# Fitting a nanobody to an arginine-rich surface

How does a binder settle against a surface crowded with arginines? Their positive charges invite carboxylates, but burying any charge costs hydration, and the site's leucines and prolines call for nonpolar company. The target posing this problem is a putative DNA-binding domain-containing protein from Ferrimonas. Every structure and binding change here is computed, and none is confirmed by measurement.

Target: MDPLKAFDQRGESAFAQQGEALQQALAIYQQNRQGVTQRAVELTYPLSQTLLGPEHFGPMARAFCHQVEVPRDLNKIGETLLPWLLSQPSGLALCQDFPFLPTLLRYEWAFHRAYYAPNAYPLSLADCDAWLQSPQGQPPWRCHPSLSLLTSRYPLMEIVQCLKALQRGETAELVIDRQPRQTWAIWPSLDAVEQALVTHEQRQLLNWLRRPNPQSLTPALFAPMPELLARGWLAARDN

Starting nanobody: EVQLVESGGGLVQAGGSLRLSCVASGIDFSFYDMAWYRQPPGNERDWVATIVNVFIHYADSVKGRFTVSRDNAKNTLYLQMNSLEPEDTATYYCWDSEDGIWGQGTLVTVSS

The two are predicted to dock like this:
Amino acid sequence: MDPLKAFDQRGESAFAQQGEALQQALAIYQQNRQGVTQRAVELTYPLSQTLLGPEHFGPMARAFCHQVEVPRDLNKIGETLLPWLLSQPSGLALCQDFPFLPTLLRYEWAFHRAYYAPNAYPLSLADCDAWLQSPQGQPPWRCHPSLSLLTSRYPLMEIVQCLKALQRGETAELVIDRQPRQTWAIWPSLDAVEQALVTHEQRQLLNWLRRPNPQSLTPALFAPMPELLARGWLAARDN
Amino acid sequence: EVQLVESGGGLVQAGGSLRLSCVASGIDFSFYDMAWYRQPPGNERDWVATIVNVFIHYADSVKGRFTVSRDNAKNTLYLQMNSLEPEDTATYYCWDSEDGIWGQGTLVTVSS
Repeated sequence: MDPLKAFDQRGESAFAQQGEALQQALAIYQQNRQGVTQRAVELTYPLSQTLLGPEHFGPMARAFCHQVEVPRDLNKIGETLLPWLLSQPSGLALCQDFPFLPTLLRYEWAFHRAYYAPNAYPLSLADCDAWLQSPQGQPPWRCHPSLSLLTSRYPLMEIVQCLKALQRGETAELVIDRQPRQTWAIWPSLDAVEQALVTHEQRQLLNWLRRPNPQSLTPALFAPMPELLARGWLAARDN
Repeated sequence: EVQLVESGGGLVQAGGSLRLSCVASGIDFSFYDMAWYRQPPGNERDWVATIVNVFIHYADSVKGRFTVSRDNAKNTLYLQMNSLEPEDTATYYCWDSEDGIWGQGTLVTVSS
């Protein structure tokens, strides 16, 4: 019998006669679960943890874990950290102190998703040729579900490399200036998580694939198809 | 330059509805995280709702009454507010995570 369920029945605890010992055991059990879930968040966001330090990141992760519904797959616990942070006055204050923090959190989540992505067969040009020769309606393929796109005015890779250097115990300066917006793709390859800048033409095609619009369907739209296929950014659409 | 412009506010009777719009210019709206906040008169700015990827989260005080949506083709974020109460009276702001900027706000007044 689940002790927590027995506690909820009939408005009175079935364990009232053993109340203090049971309360202590439940408290220890709950502390252990909280430590595991907090550790899962810390492992998802190692660069953000390095940026903020343990004195800020630890309490933030703990508060998050107390307020969020814990998923069955703890690899997914971090998915809602950023939206939760934005709901908190202290989280909004952190984003004012570190304007690139949302970008970094989005990057680390994208990396985590790609790292744990299931294997998938690559889509080939031959799989696409029939539709491309006479494009109508929705293509039988889509953006790969493990592909993440991230647009930012902050120098994402410089930030990431600086924080990785700090994790290695190296001296590094983090000087962040705004720049023209860039879009990054983050996706799994066979051996690694990959990232690359997305060109304007690639972004236009990827946006169209997410919500196909016949009025914007032109042959030039598909010019970047060979590179999208070579990088594994496309997958078959389910029947 | 990025701008966020809220509209659709006004005076409404308790129990009524309004739809707020936040039009973004100077950004590609498709990949941005957005939020709605509100500032009641004489009080601090409160979180209302956030849209990040496919996740939409609401403050408990508005859950079930307010709905967030976006139209990426129009670069517009919407806040549909139903069953309005006098405590919903506030200036409503949209916020964009990429630039960390606020719109100028749109005032909603709910009368008894």

Numbering runs sequentially along each chain, without an antibody scheme. Every swap is in the binder, and each mutant is compared with the parent sequence, the best design so far.

## Glutamate 98 to glutamine, aspartate 99 to glutamate

In the binder's CDR3 loop, Glu98 forms a salt bridge with target Arg106, and Asp99 with target Arg153, Arg178 and Arg181. Do these swaps strengthen or weaken the complex?

Result: Neither, by prediction, so the parent sequence stays. Gln98 only grazes the target, and Glu99 keeps just the bridge to Arg178. The contacts do not explain why these losses cost so little.

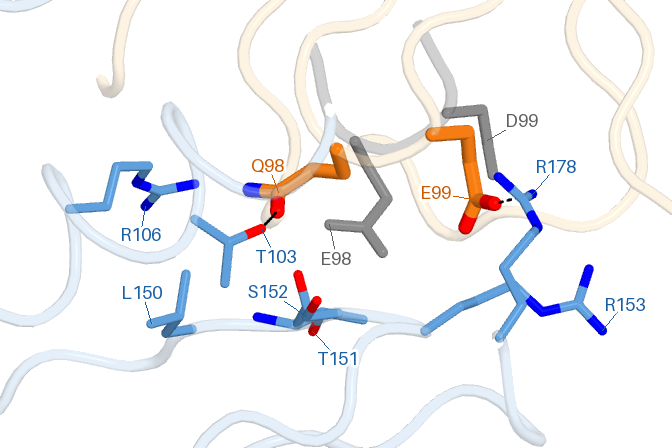
Glutamate 98 to glutamine and aspartate 99 to glutamate, with old side chains gray, new ones orange, and target residues including Arg106, Arg153 and Arg178 blue. Throughout, dashed lines are the polar contacts of just the one model drawn; the text goes by what most predictions agree on, which may be fewer bonds.

## Aspartate 28 to tryptophan

Asp28, in CDR1, pairs with target Arg203. Before tryptophan goes on an order sheet, does it hurt binding?

Result: Yes, predicted binding suffers. Trp28 cannot be placed reliably, but losing the negative charge is a plausible cause.

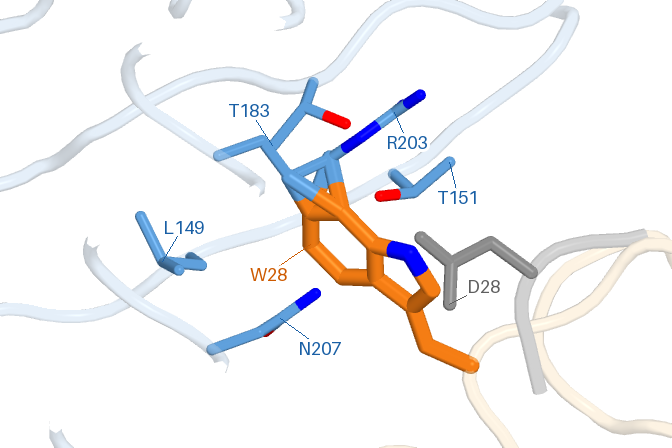
Aspartate 28 to tryptophan, with target Leu149, Arg203 and Asn207.

## Aspartate 28 to glutamate

Does lengthening the acid that meets target Arg203 improve complementarity?

Result: No, predicted binding is about the same, and Asp28 stays. Glu28 keeps the salt bridge and lies against the arginine, suggesting that charge matters more than length here.

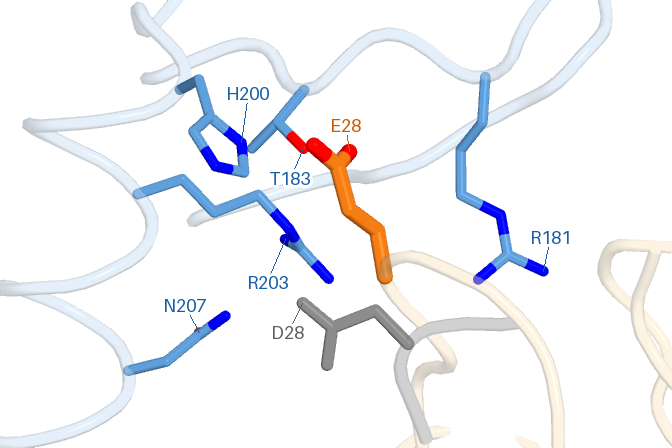
Aspartate 28 to glutamate, with target Arg181, Arg203 and Asn207.

## Valine 52 to glutamine, asparagine 53 to aspartate

In CDR2, Val52 rests on target Pro83, while Asn53 has no steady partner. Is the complex stronger or weaker with both swaps?

Result: Far stronger in the prediction, and this becomes the parent sequence. Gln52 still meets Pro83, while Asp53 bridges to target Arg210 and hydrogen-bonds to the backbone of target Leu149. The binder's CDR1 also gains backbone hydrogen bonds. The new charge pair may contribute, though the swaps are not separated here.

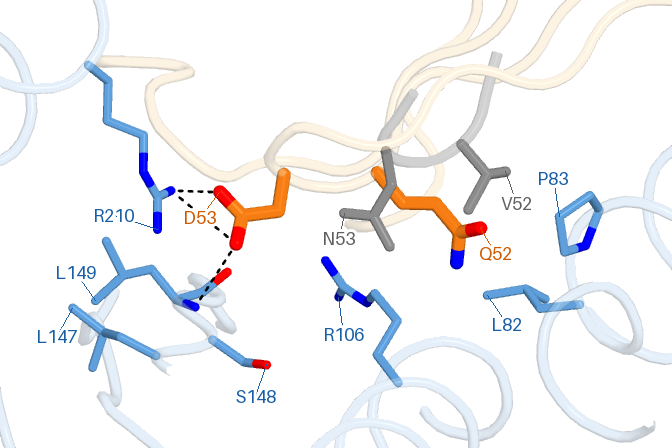
Valine 52 to glutamine and asparagine 53 to aspartate, with target Pro83, Leu149 and Arg210.

## Serine 30 to glutamate

Ser30, in CDR1, hydrogen-bonds to target Asn207 and, through its backbone, to target Thr151 and Arg203. Does glutamate hurt binding?

Result: Yes, predicted binding suffers badly. Glu30 holds only Asn207, and binder residues 27, 28 and 31 each lose contact at some point. In this parent sequence, the longer side chain probably unsettles the loop.

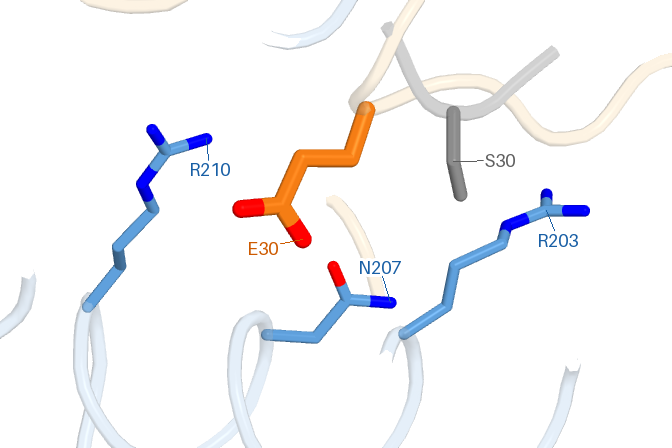
Serine 30 to glutamate, with target Arg203, Asn207 and Arg210.

## Phenylalanine 31 to isoleucine

Phe31, in CDR1, nestles among target Leu149, Leu150, Thr183, Arg203 and Asn207. Does isoleucine improve the fit?

Result: No, computed binding worsens. Ile31 touches only target Thr151 and Arg203, and binder Asp28 and Ser30 lose backbone hydrogen bonds. The smaller, branched side chain seems unable to replace the ring in this setting.

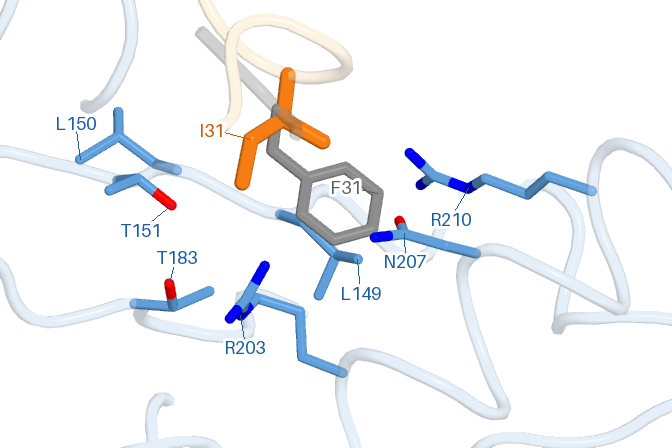
Phenylalanine 31 to isoleucine, with target Leu149, Thr151 and Arg203.

## Phenylalanine 31 to leucine

Leucine branches farther from the backbone. In place of that same well-surrounded ring, does it strengthen or weaken the complex?

Result: It greatly weakens the predicted complex, so Phe31 stays. Leu31 loses the same contacts as isoleucine, which suggests poor seating in this parent sequence but leaves the larger penalty unexplained.

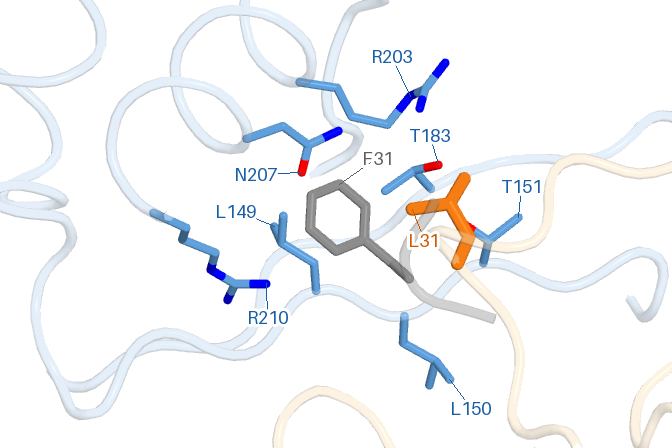
Phenylalanine 31 to leucine, with target Leu149, Thr151 and Arg203.

## Aspartate 33 to threonine

Asp33, in CDR1, forms a salt bridge with target Arg106. Would ordering neutral threonine here cost any binding?

Result: No, it is predicted to help, and Thr33 is carried forward. It lies against Arg106 and hydrogen-bonds to it, although binder residues 30 and 31 lose backbone bonds. Binder Glu98 also pairs with that arginine, so a second acid may not repay its dehydration.

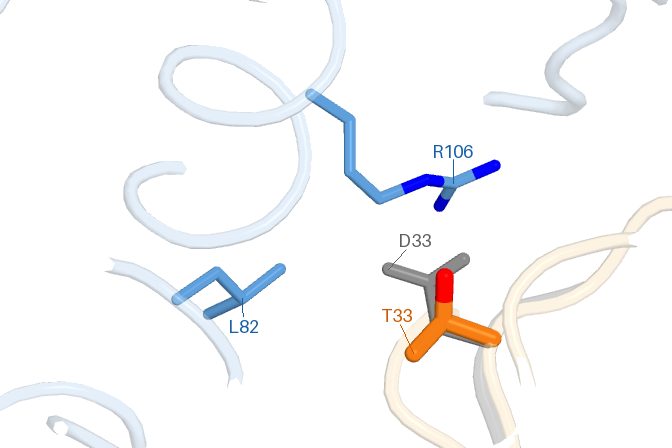
Aspartate 33 to threonine, with target Leu82 and Arg106.

## Glutamate 98 to leucine, aspartate 99 to proline

Glu98 now engages target Thr103 and Arg106, while Asp99 holds target Arg153, Arg178 and Arg181. Does a nonpolar pair improve complementarity?

Result: No, modelled binding is far worse. Leu98 leans on target Ser152, Pro99 merely brushes Arg153, and both positions lose their salt bridges. Proline also lacks a backbone hydrogen-bond donor. Since the glutamine and glutamate pair is tolerated, this loop may need to retain some acidic, polar character.

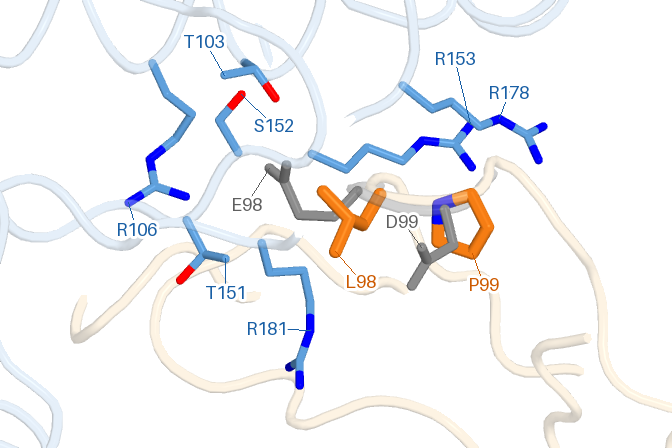
Glutamate 98 to leucine and aspartate 99 to proline, with target Arg106, Arg153, Arg178 and Arg181.

## Tyrosine 32 to aspartate

Tyr32, in CDR1, rests against target Thr151 and hydrogen-bonds to target Arg181. Does aspartate tighten or loosen the complex?

Result: It tightens the predicted complex and joins the parent sequence. Asp32 forms a salt bridge with Arg181, which also gains a bond to the backbone of binder Asp28. Charge pairing apparently outweighs the lost ring contact.

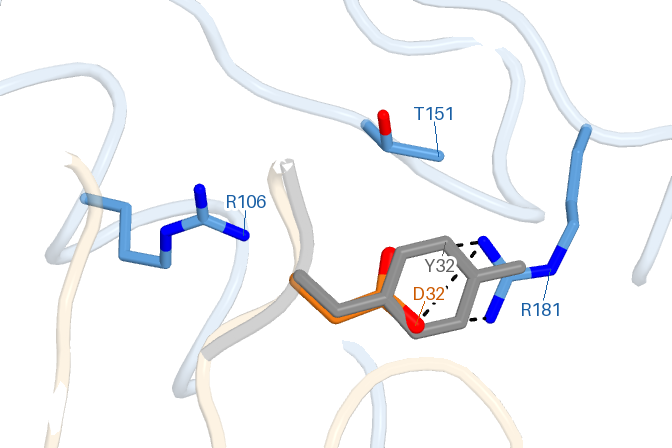
Tyrosine 32 to aspartate, with target Arg106, Thr151 and Arg181.

## Aspartate 53 to valine

Asp53 links CDR2 to target Arg210 and the target backbone at Leu149. Does valine do any harm?

Result: Yes, expected binding falls, and Asp53 stays. Val53 scarcely reaches target Arg106 and Arg210 and can make neither polar link. This single swap supports a role for the carboxylate.

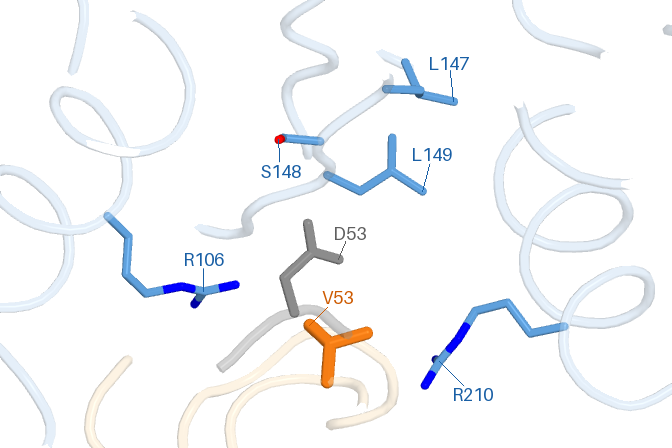
Aspartate 53 to valine, with target Arg106, Leu149 and Arg210.

## Phenylalanine 31 to leucine, glycine 100 to asparagine

Phe31 now touches target Leu149, Thr183, Arg203, Asn207 and Arg210, and its backbone bonds to target Arg106. Gly100, in CDR3, has no lasting contact. Do these swaps improve the fit?

Result: Yes, predicted binding improves, and both are kept. Leu31 retains Leu149, Arg203 and the backbone bond, Asn100 meets target Pro99, and binder Ser30 gains a hydrogen bond to Arg203. Leucine alone fares badly in the earlier parent sequence, so Asn100, the intervening swaps at 32 and 33, or both may account for the difference.

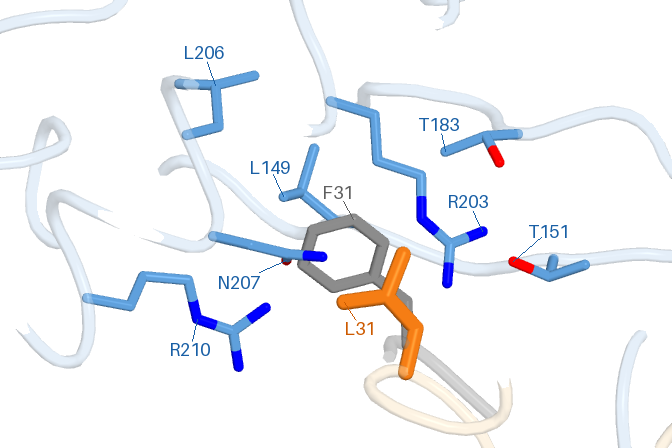
Phenylalanine 31 to leucine, with target Leu149, Arg203 and Asn207.

## Isoleucine 27 to alanine

Ile27, in CDR1, lies against target Arg181. Does trimming it strengthen or weaken the complex?

Result: Neither, as computed, and Ile27 stays. Ala27 still touches Arg181, so the extra bulk appears dispensable.

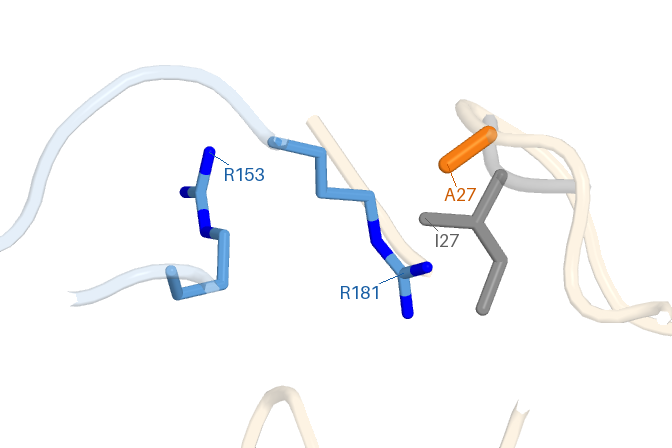
Isoleucine 27 to alanine, with target Arg153 and Arg181.

## Serine 30 to asparagine, serine 97 to alanine

Ser30 hydrogen-bonds to target Arg203 and Asn207, and Ser97, in CDR3, sits on target Pro102. Does replacing both hurt binding?

Result: No, the prediction is essentially neutral, and the parent sequence stands. Asn30 keeps the Arg203 bond and Ala97 the Pro102 contact, which may be enough.

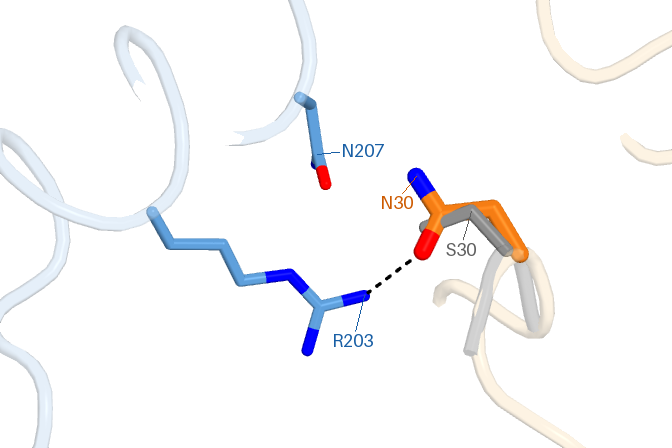
Serine 30 to asparagine, with target Arg203 and Asn207.

## Leucine 31 to histidine, serine 97 to valine

Leu31 rests against target Leu149 and Arg203, and Ser97 against target Pro102. Does this mutant improve complementarity?

Result: No, predicted binding worsens. His31 hydrogen-bonds to target Asn207 and Arg210, and Val97 adds target Leu86, but binder residues 30 and 31 both let go of Arg203. That loss or the burial of a polar ring could be responsible, though neither swap is tested alone.

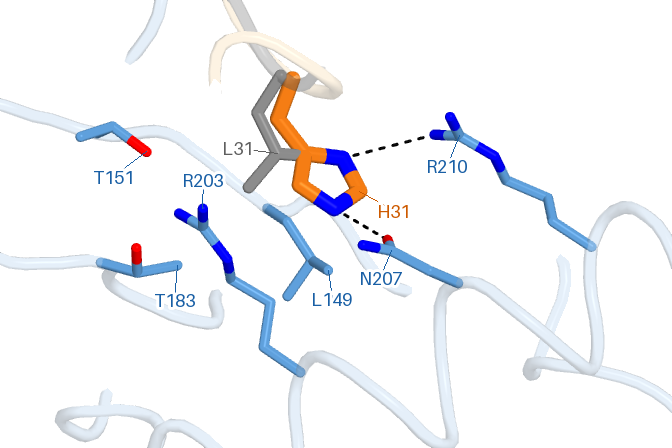
Leucine 31 to histidine, with target Arg203, Asn207 and Arg210.

## Serine 30 to glutamate, serine 97 to alanine

Again, Ser30 holds target Arg203 and Asn207, and Ser97 touches target Pro102. Does this pair strengthen or weaken the complex?

Result: It is predicted to do neither, and both serines stay. Ala97 keeps Pro102, while Glu30 keeps Asn207, loses Arg203 and bridges to target Arg211. That bridge, absent from the earlier Glu30 mutant, may compensate, but the parent sequence and residue 97 also differ.

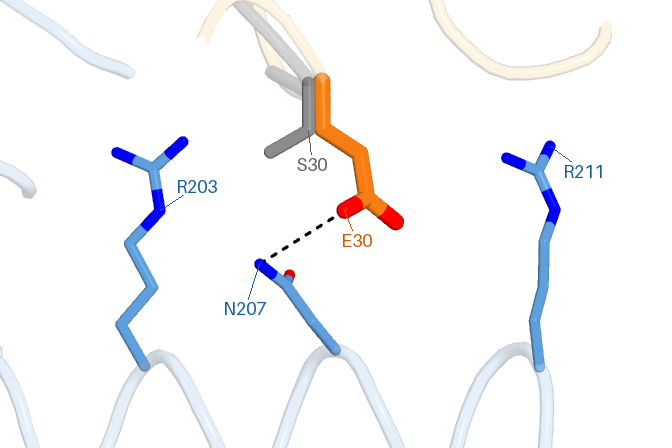
Serine 30 to glutamate, with target Arg203, Asn207 and Arg211.

## What does this target want?

The best design carries Leu31, Asp32, Thr33, Gln52, Asp53 and Asn100. Its interface is modelled with confidence, and it is predicted to bind far better than the starting nanobody.

Best sequence: EVQLVESGGGLVQAGGSLRLSCVASGIDFSLDTMAWYRQPPGNERDWVATIQDVFIHYADSVKGRFTVSRDNAKNTLYLQMNSLEPEDTATYYCWDSEDNIWGQGTLVTVSS

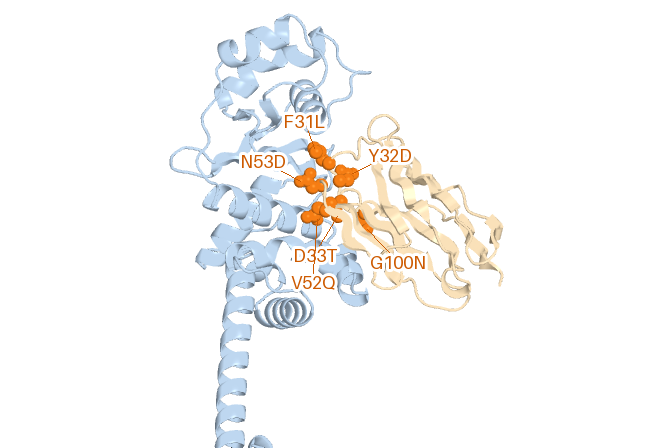
The whole final complex, with the target pale blue, the binder pale orange and the changed side chains as orange spheres.

The predictions favor well-placed acids: binder positions 28, 32 and 53 facing target Arg203, Arg181 and Arg210 respectively, and binder position 99 near target Arg153 and Arg178. More charge is not always preferred, since neutral threonine beats aspartate at binder position 33.

The modelled nonpolar contact comes from binder Tyr37, Trp47, Trp95 and Trp102 on target Leu86 and Leu92, although no mutant tests these. At binder position 31 the predictions favor a hydrophobic side chain, phenylalanine in the earlier setting or leucine alongside Asp32, Thr33 and Asn100. Serine suits binder position 30, and small residues suffice at 27 and 97.

They disfavor tryptophan at binder position 28, valine at 53, and leucine with proline at 98 and 99. They also caution against carrying a verdict on position 30 or 31 into a different sequence without checking it again.